# Mutating a minibinder against a DWNN domain-containing protein

The target is a DWNN domain-containing protein from Gouania willdenowi.

Target sequence: MAHIHYKFSSKLSYATVVFDSPHITLSDLKNQIMGREKLRAADCDLQITSAQTKEEYTDDNDLIPKGSSVIVRRIPIIGGRSKSSKTHKV

Starting binder sequence: NEIARLRREIARLKAEMERYDKLIDKKGKEMPSAEVGAFWYRNDRYAEENYGAKIERLEAELAALQ

All structures and changes in binding here are predictions, not measurements.

Mutant 1. The binder mutations Asp21→Glu/Ser33→Tyr make predicted binding much weaker than in the starting design. On helix 1, Glu21 keeps the salt bridge to target Lys11. On helix 2, Tyr33 trades serine's hydrogen bond to target Asp43 for bonding and packing with target Arg40. Binder Gly37 also loses its backbone hydrogen bond to Asp43, so the bulky ring may displace this stretch of helix.

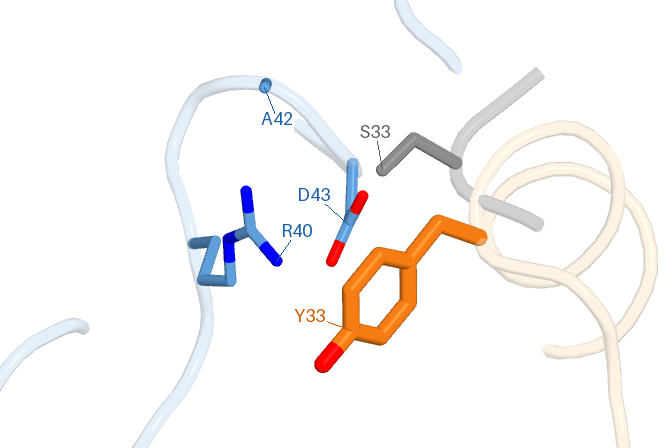
Ser33→Tyr, with the old side chain gray, the new one orange, and target Arg40, Ala42 and Asp43 blue. Dashes in these pictures mark polar contacts in a single prediction; the discussion ignores those that don't recur across predictions.

Mutant 2. Met17→Glu/Glu48→Asp weakens predicted binding sharply. On helix 1, Met17 lies against target Ser10, Lys11 and Leu12; glutamate bonds to the Lys11 backbone but gives up Ser10. On helix 2, Glu48 hydrogen-bonds to target Ser9 and forms a salt bridge with target Arg73. Aspartate, one carbon shorter, only grazes them, so reach may matter.

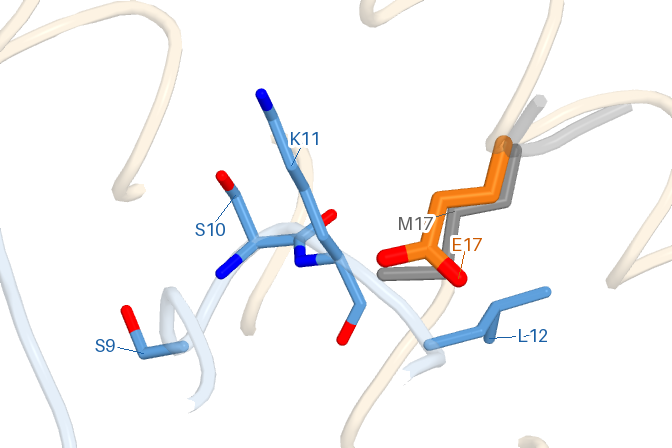
Met17→Glu beside target Ser9, Ser10, Lys11 and Leu12.

Mutant 3. With Ser33→Ala/Glu48→Met, predicted binding is weaker. Alanine has no hydroxyl to offer target Asp43, and methionine rests against target Ser9 without the hydrogen bond or the salt bridge to target Arg73. Either loss of polar contact could be responsible.

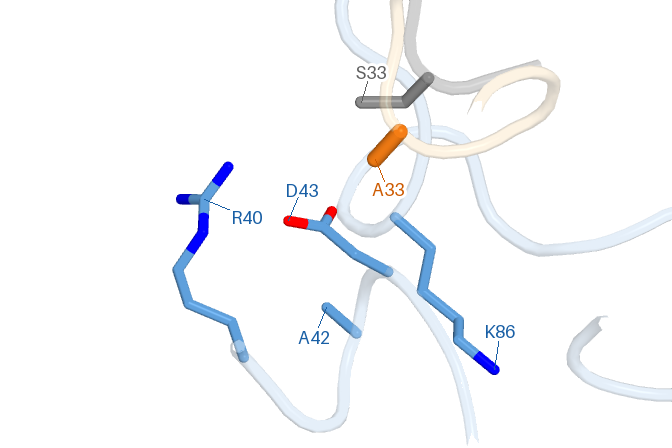
Ser33→Ala with target Arg40, Ala42, Asp43 and Lys86.

Mutant 4. Ala34→Asn/Glu48→Lys gives far weaker predicted binding. Binder Ala34 has no stable target contact to lose, while lysine reverses the charge facing target Arg73. Repulsion is possible, but the mutant cannot be placed reliably on the target, so no contacts confirm it.

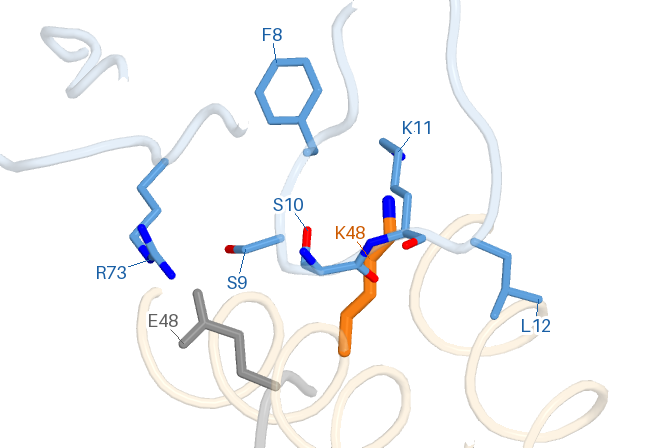
Glu48→Lys laid onto the running best's pose, near target Ser9, Ser10 and Arg73.

Mutant 5. For Ala47→Arg/Glu48→Asp, predicted binding is much weaker. Arg47 gains a hydrogen bond to target Ser10 but brings positive charge close to target Arg74, and Asp48 bonds to target Ser9 without bridging to Arg73. Binder Met17 and Asp44 both lose packing, which suggests crowding as well as poorer charge pairing.

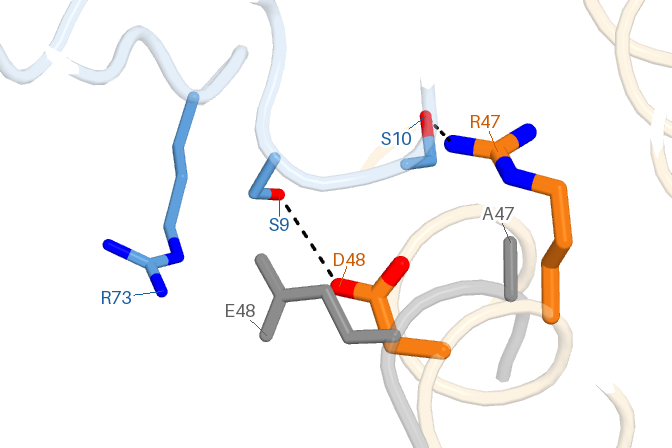
Ala47→Arg/Glu48→Asp with target Ser9, Ser10 and Arg73.

Mutant 6. Asp21→Met/Ala47→His weakens predicted binding. Met21 touches target Ser10 in place of Lys11 and, being neutral, forms no salt bridge. His47 keeps alanine's contact with Ser10 and adds a hydrogen bond to its backbone, apparently too little to compensate.

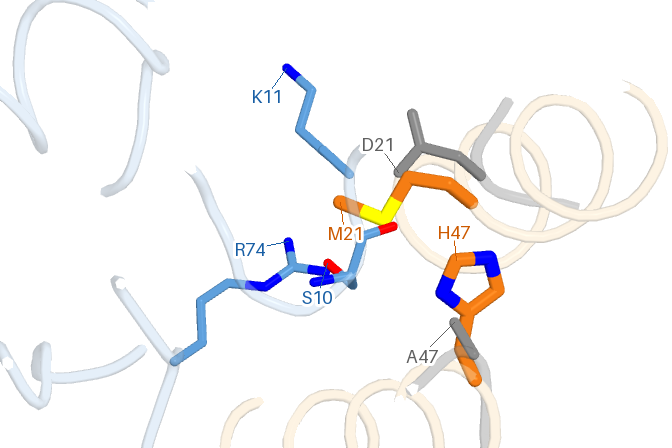
Asp21→Met/Ala47→His with target Ser10, Lys11 and Arg74.

Mutant 7. Met17→His/Val36→Glu leaves predicted binding far weaker. His17 exchanges packing against target Ser10 for a bond to its backbone. On helix 2, Val36 rests against target Asp43; glutamate pairs with target Arg40 but puts one acid beside another. That repulsion may explain why binder Gly37 loses its bond to Asp43.

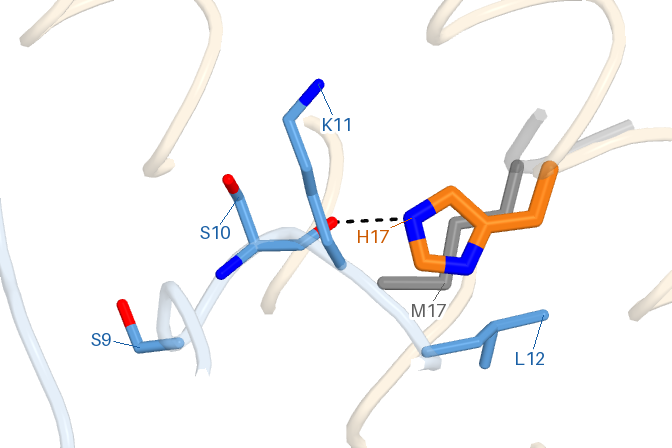
Met17→His beside target Ser9, Ser10, Lys11 and Leu12.

Mutant 8. After Lys14→Arg/Glu48→Arg, predicted binding is weaker. The binder docks differently, and neither arginine holds a lasting contact. Lys14's packing against target Leu12 is gone, as are Glu48's links to target Ser9 and Arg73. Either mutation could have prompted the move.

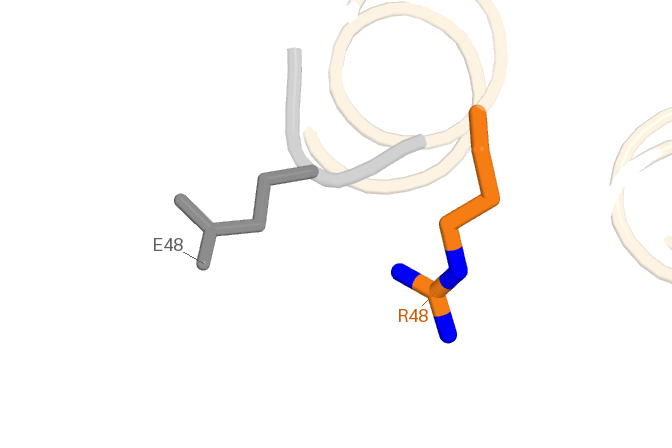
Glu48→Arg with the old binder laid onto the new pose and no target residue near enough to draw.

Mutant 9. Met17→Pro/Glu18→Gln greatly weakens predicted binding. Pro17 retains only target Leu12 from methionine's partners, and Gln18 loses glutamate's contact with that leucine. Proline also lacks the backbone NH that a helix uses for hydrogen bonding, so it may distort helix 1.

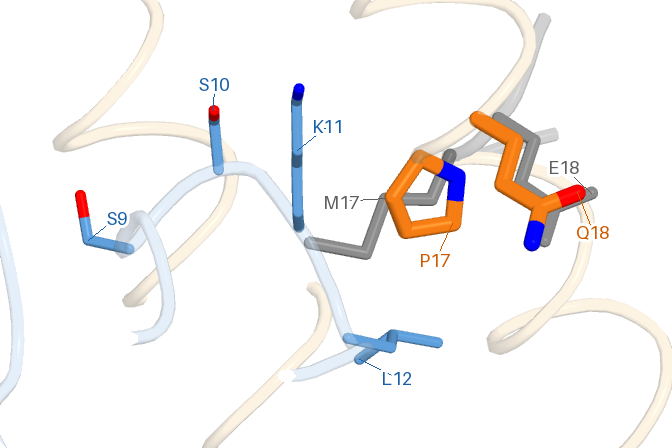
Met17→Pro/Glu18→Gln beside target Ser9 through Leu12.

Mutant 10. With Ala38→Leu/Glu48→Lys, predicted binding is much weaker. Binder Ala38 only brushes target Pro76. Added bulk there or reversed charge near target Arg73 might interfere, but the modelled placement is too uncertain to say. The starting design is still the running best.

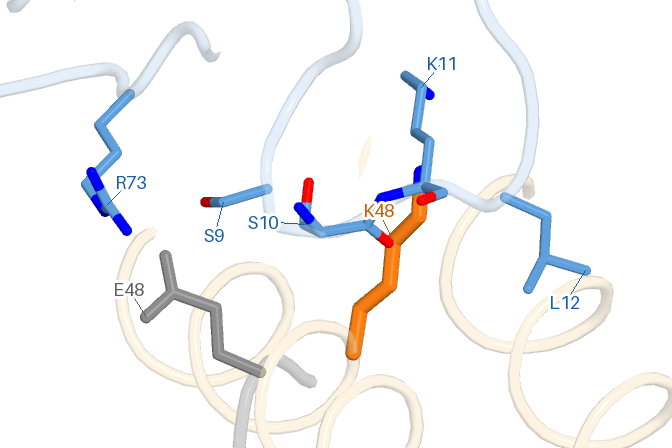
Glu48→Lys laid onto the running best's pose, with target Ser9 through Leu12 and Arg73.

Mutant 11. Asp21→Asn/Val36→Arg makes predicted binding stronger. Arg36 preserves valine's packing against target Asp43 and adds a salt bridge, which plausibly outweighs the like charge of nearby target Arg40. Asn21, whose amide can donate a hydrogen bond, engages the backbone of target Ser10 and still touches Lys11, while binder Asp25 takes over the salt bridge to that lysine. Both mutations enter the running best, with their separate contributions unknown.

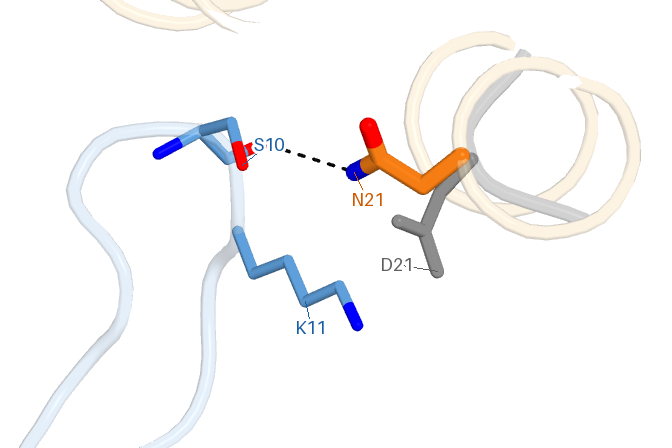
Asp21→Asn with target Ser10 and Lys11.

Mutant 12. Ser33→Asp/Tyr41→Lys leaves predicted binding about level with the new running best. Binder positions 33 and 37 lose their hydrogen bonds to target Asp43, and binder Asp25 loses its salt bridge. Lys41 lies against target Ile75 and Pro76 as tyrosine does, presumably through its long carbon chain. New packing, of binder Trp40 on target Asp43 and binder Ile55 on target Leu12, may offset the losses. Neither mutation is kept.

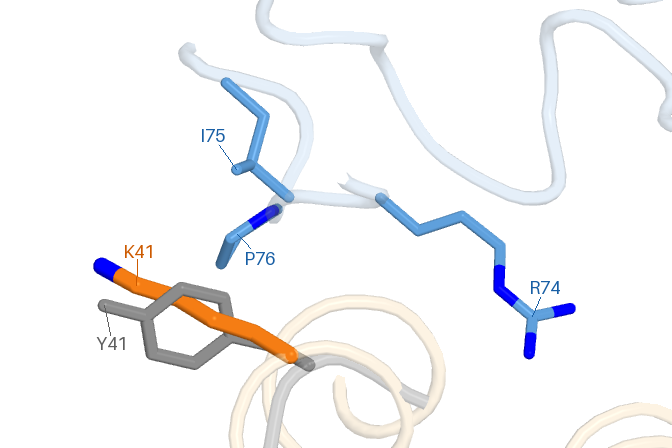
Tyr41→Lys with target Arg74, Ile75 and Pro76.

Mutant 13. For Glu18→His/Ser33→Asn, predicted binding is far weaker. Binder position 18 has no steady partner in either the running best or the mutant, and Asn33 merely skims target Asp43 where serine bonds to it. Mutant 12 loses that bond at no net cost, so the contacts do not explain a drop this large.

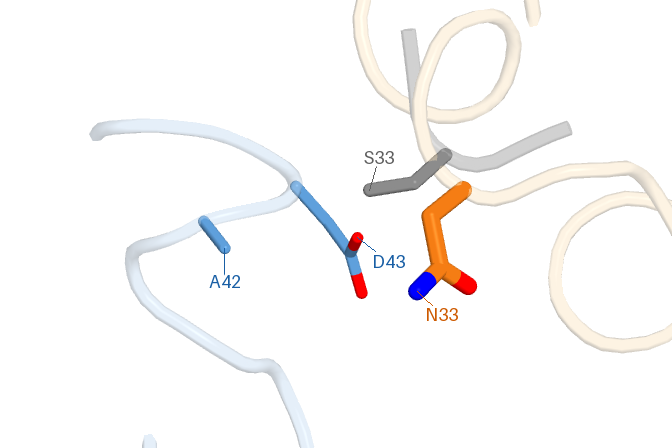
Ser33→Asn with target Ala42 and Asp43.

Mutant 14. Lys14→Leu/Asn21→Asp weakens predicted binding sharply. Leu14 keeps the contact with target Leu12. Asp21 regains the salt bridge to target Lys11, but binder Asp25 loses its own, and the bond to the target's Ser10 backbone disappears. This fits a preference for asparagine at 21, though Leu14 may share the blame.

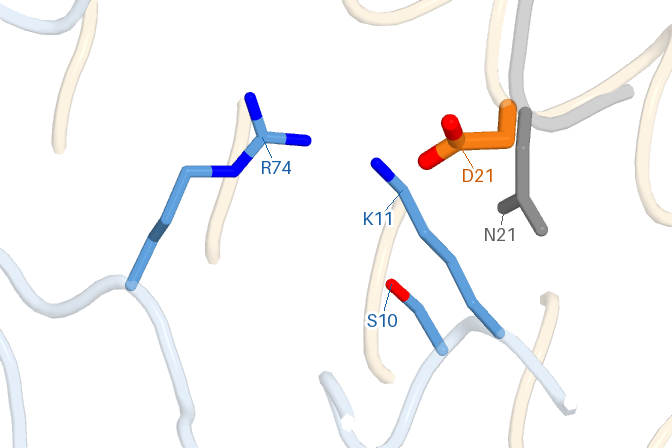
Asn21→Asp with target Ser10, Lys11 and Arg74.

Mutant 15. With Met17→Asn/Gly52→Val, predicted binding is stronger. Glycine at 52 makes no stable contact, whereas valine reaches from helix 2 to cover target Ser10, Lys11 and Leu12, the patch Met17 vacates. Asn17 hydrogen-bonds to the Ser10 backbone, binder Asn21 gains a further bond to that serine, and binder Ile55 meets Leu12. The pair seems to divide the work between packing and polar bonding, and both join the running best.

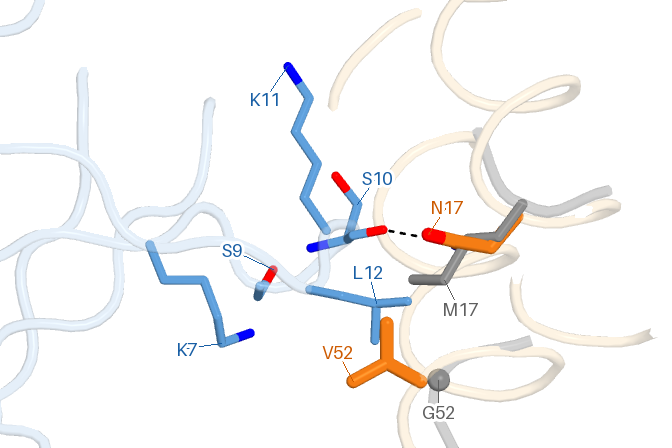
Met17→Asn/Gly52→Val with target Lys7 and Ser9 through Leu12.

Mutant 16. Asn17→Met/Glu48→Lys leaves predicted binding essentially unchanged. Met17 touches target Leu12 instead of bonding to Ser10, and binder Asn21 loses some of its hold on that loop. Lys48 stays against target Ser9 but forfeits the hydrogen bond and salt bridge, placing like charge near target Arg73. The contacts do not explain this tolerance, which shows that Glu48 is not always required. Neither mutation is kept.

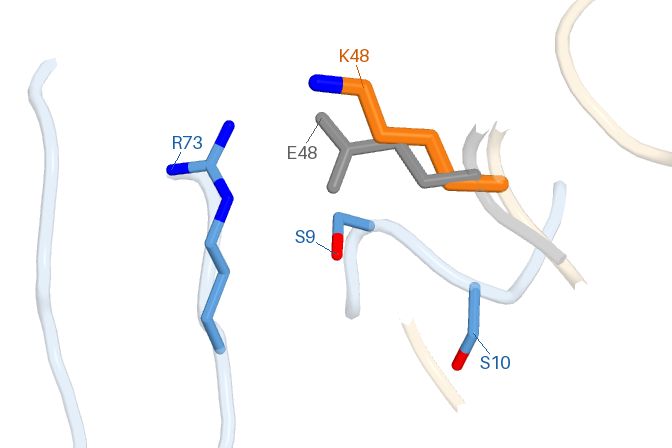
Glu48→Lys with target Ser9, Ser10 and Arg73.

The best design overall is mutant 15, which carries Met17→Asn/Asp21→Asn/Val36→Arg/Gly52→Val. Its predicted binding is far stronger than the starting design's, and its interface is modelled with confidence.

Final binder sequence: NEIARLRREIARLKAENERYNKLIDKKGKEMPSAERGAFWYRNDRYAEENYVAKIERLEAELAALQ

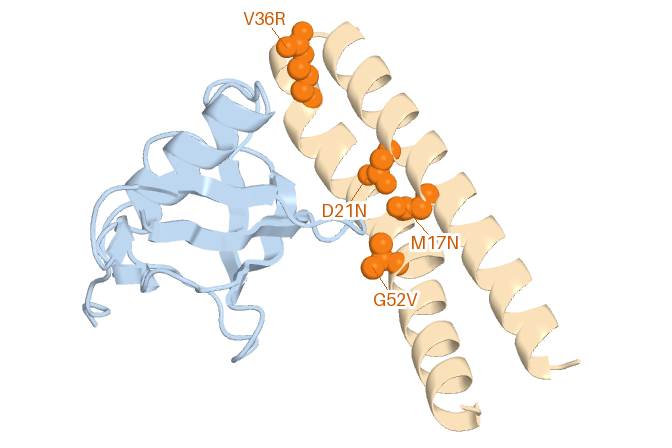
The final complex, with the target pale blue, the binder pale orange, and side chains that differ from the start as orange spheres.

At the target's Ser9–Leu12 loop, the predictions favor neutral hydrogen bonders backed by nonpolar packing. Binder Asn17 and Asn21 bond to the backbone of target Ser10, binder Val52, Ile55 and Lys14 gather around target Leu12, and a small binder Ala47 sits against Ser10. At target Asp43 they favor a positive partner, binder Arg36, alongside hydrogen bonds from binder Ser33 and the Gly37 backbone.

Along the target's Arg73–Pro76 stretch, the favored design offers acids and broad side chains. Binder Asp25 and Asp44 pair with target Arg74 in the final model, and binder Glu48 with target Arg73. Binder Trp40 covers target Leu39, Cys44 and Arg74, while binder Tyr41 covers target Ile75 and Pro76, where lysine also appears tolerated. Binder positions 25, 37, 40, 44 and 55 are never mutated, so their roles rest on modelled contacts alone.

The predictions argue against an acid at binder position 36, proline in helix 1, and bulky residues at 33 or 47. Glutamate is the safer choice at 48, since every mutant replacing it in the starting design has weaker predicted binding, although mutant 16 accommodates lysine. Because all mutations come in pairs, each of these preferences is an inference that may depend on the surrounding sequence.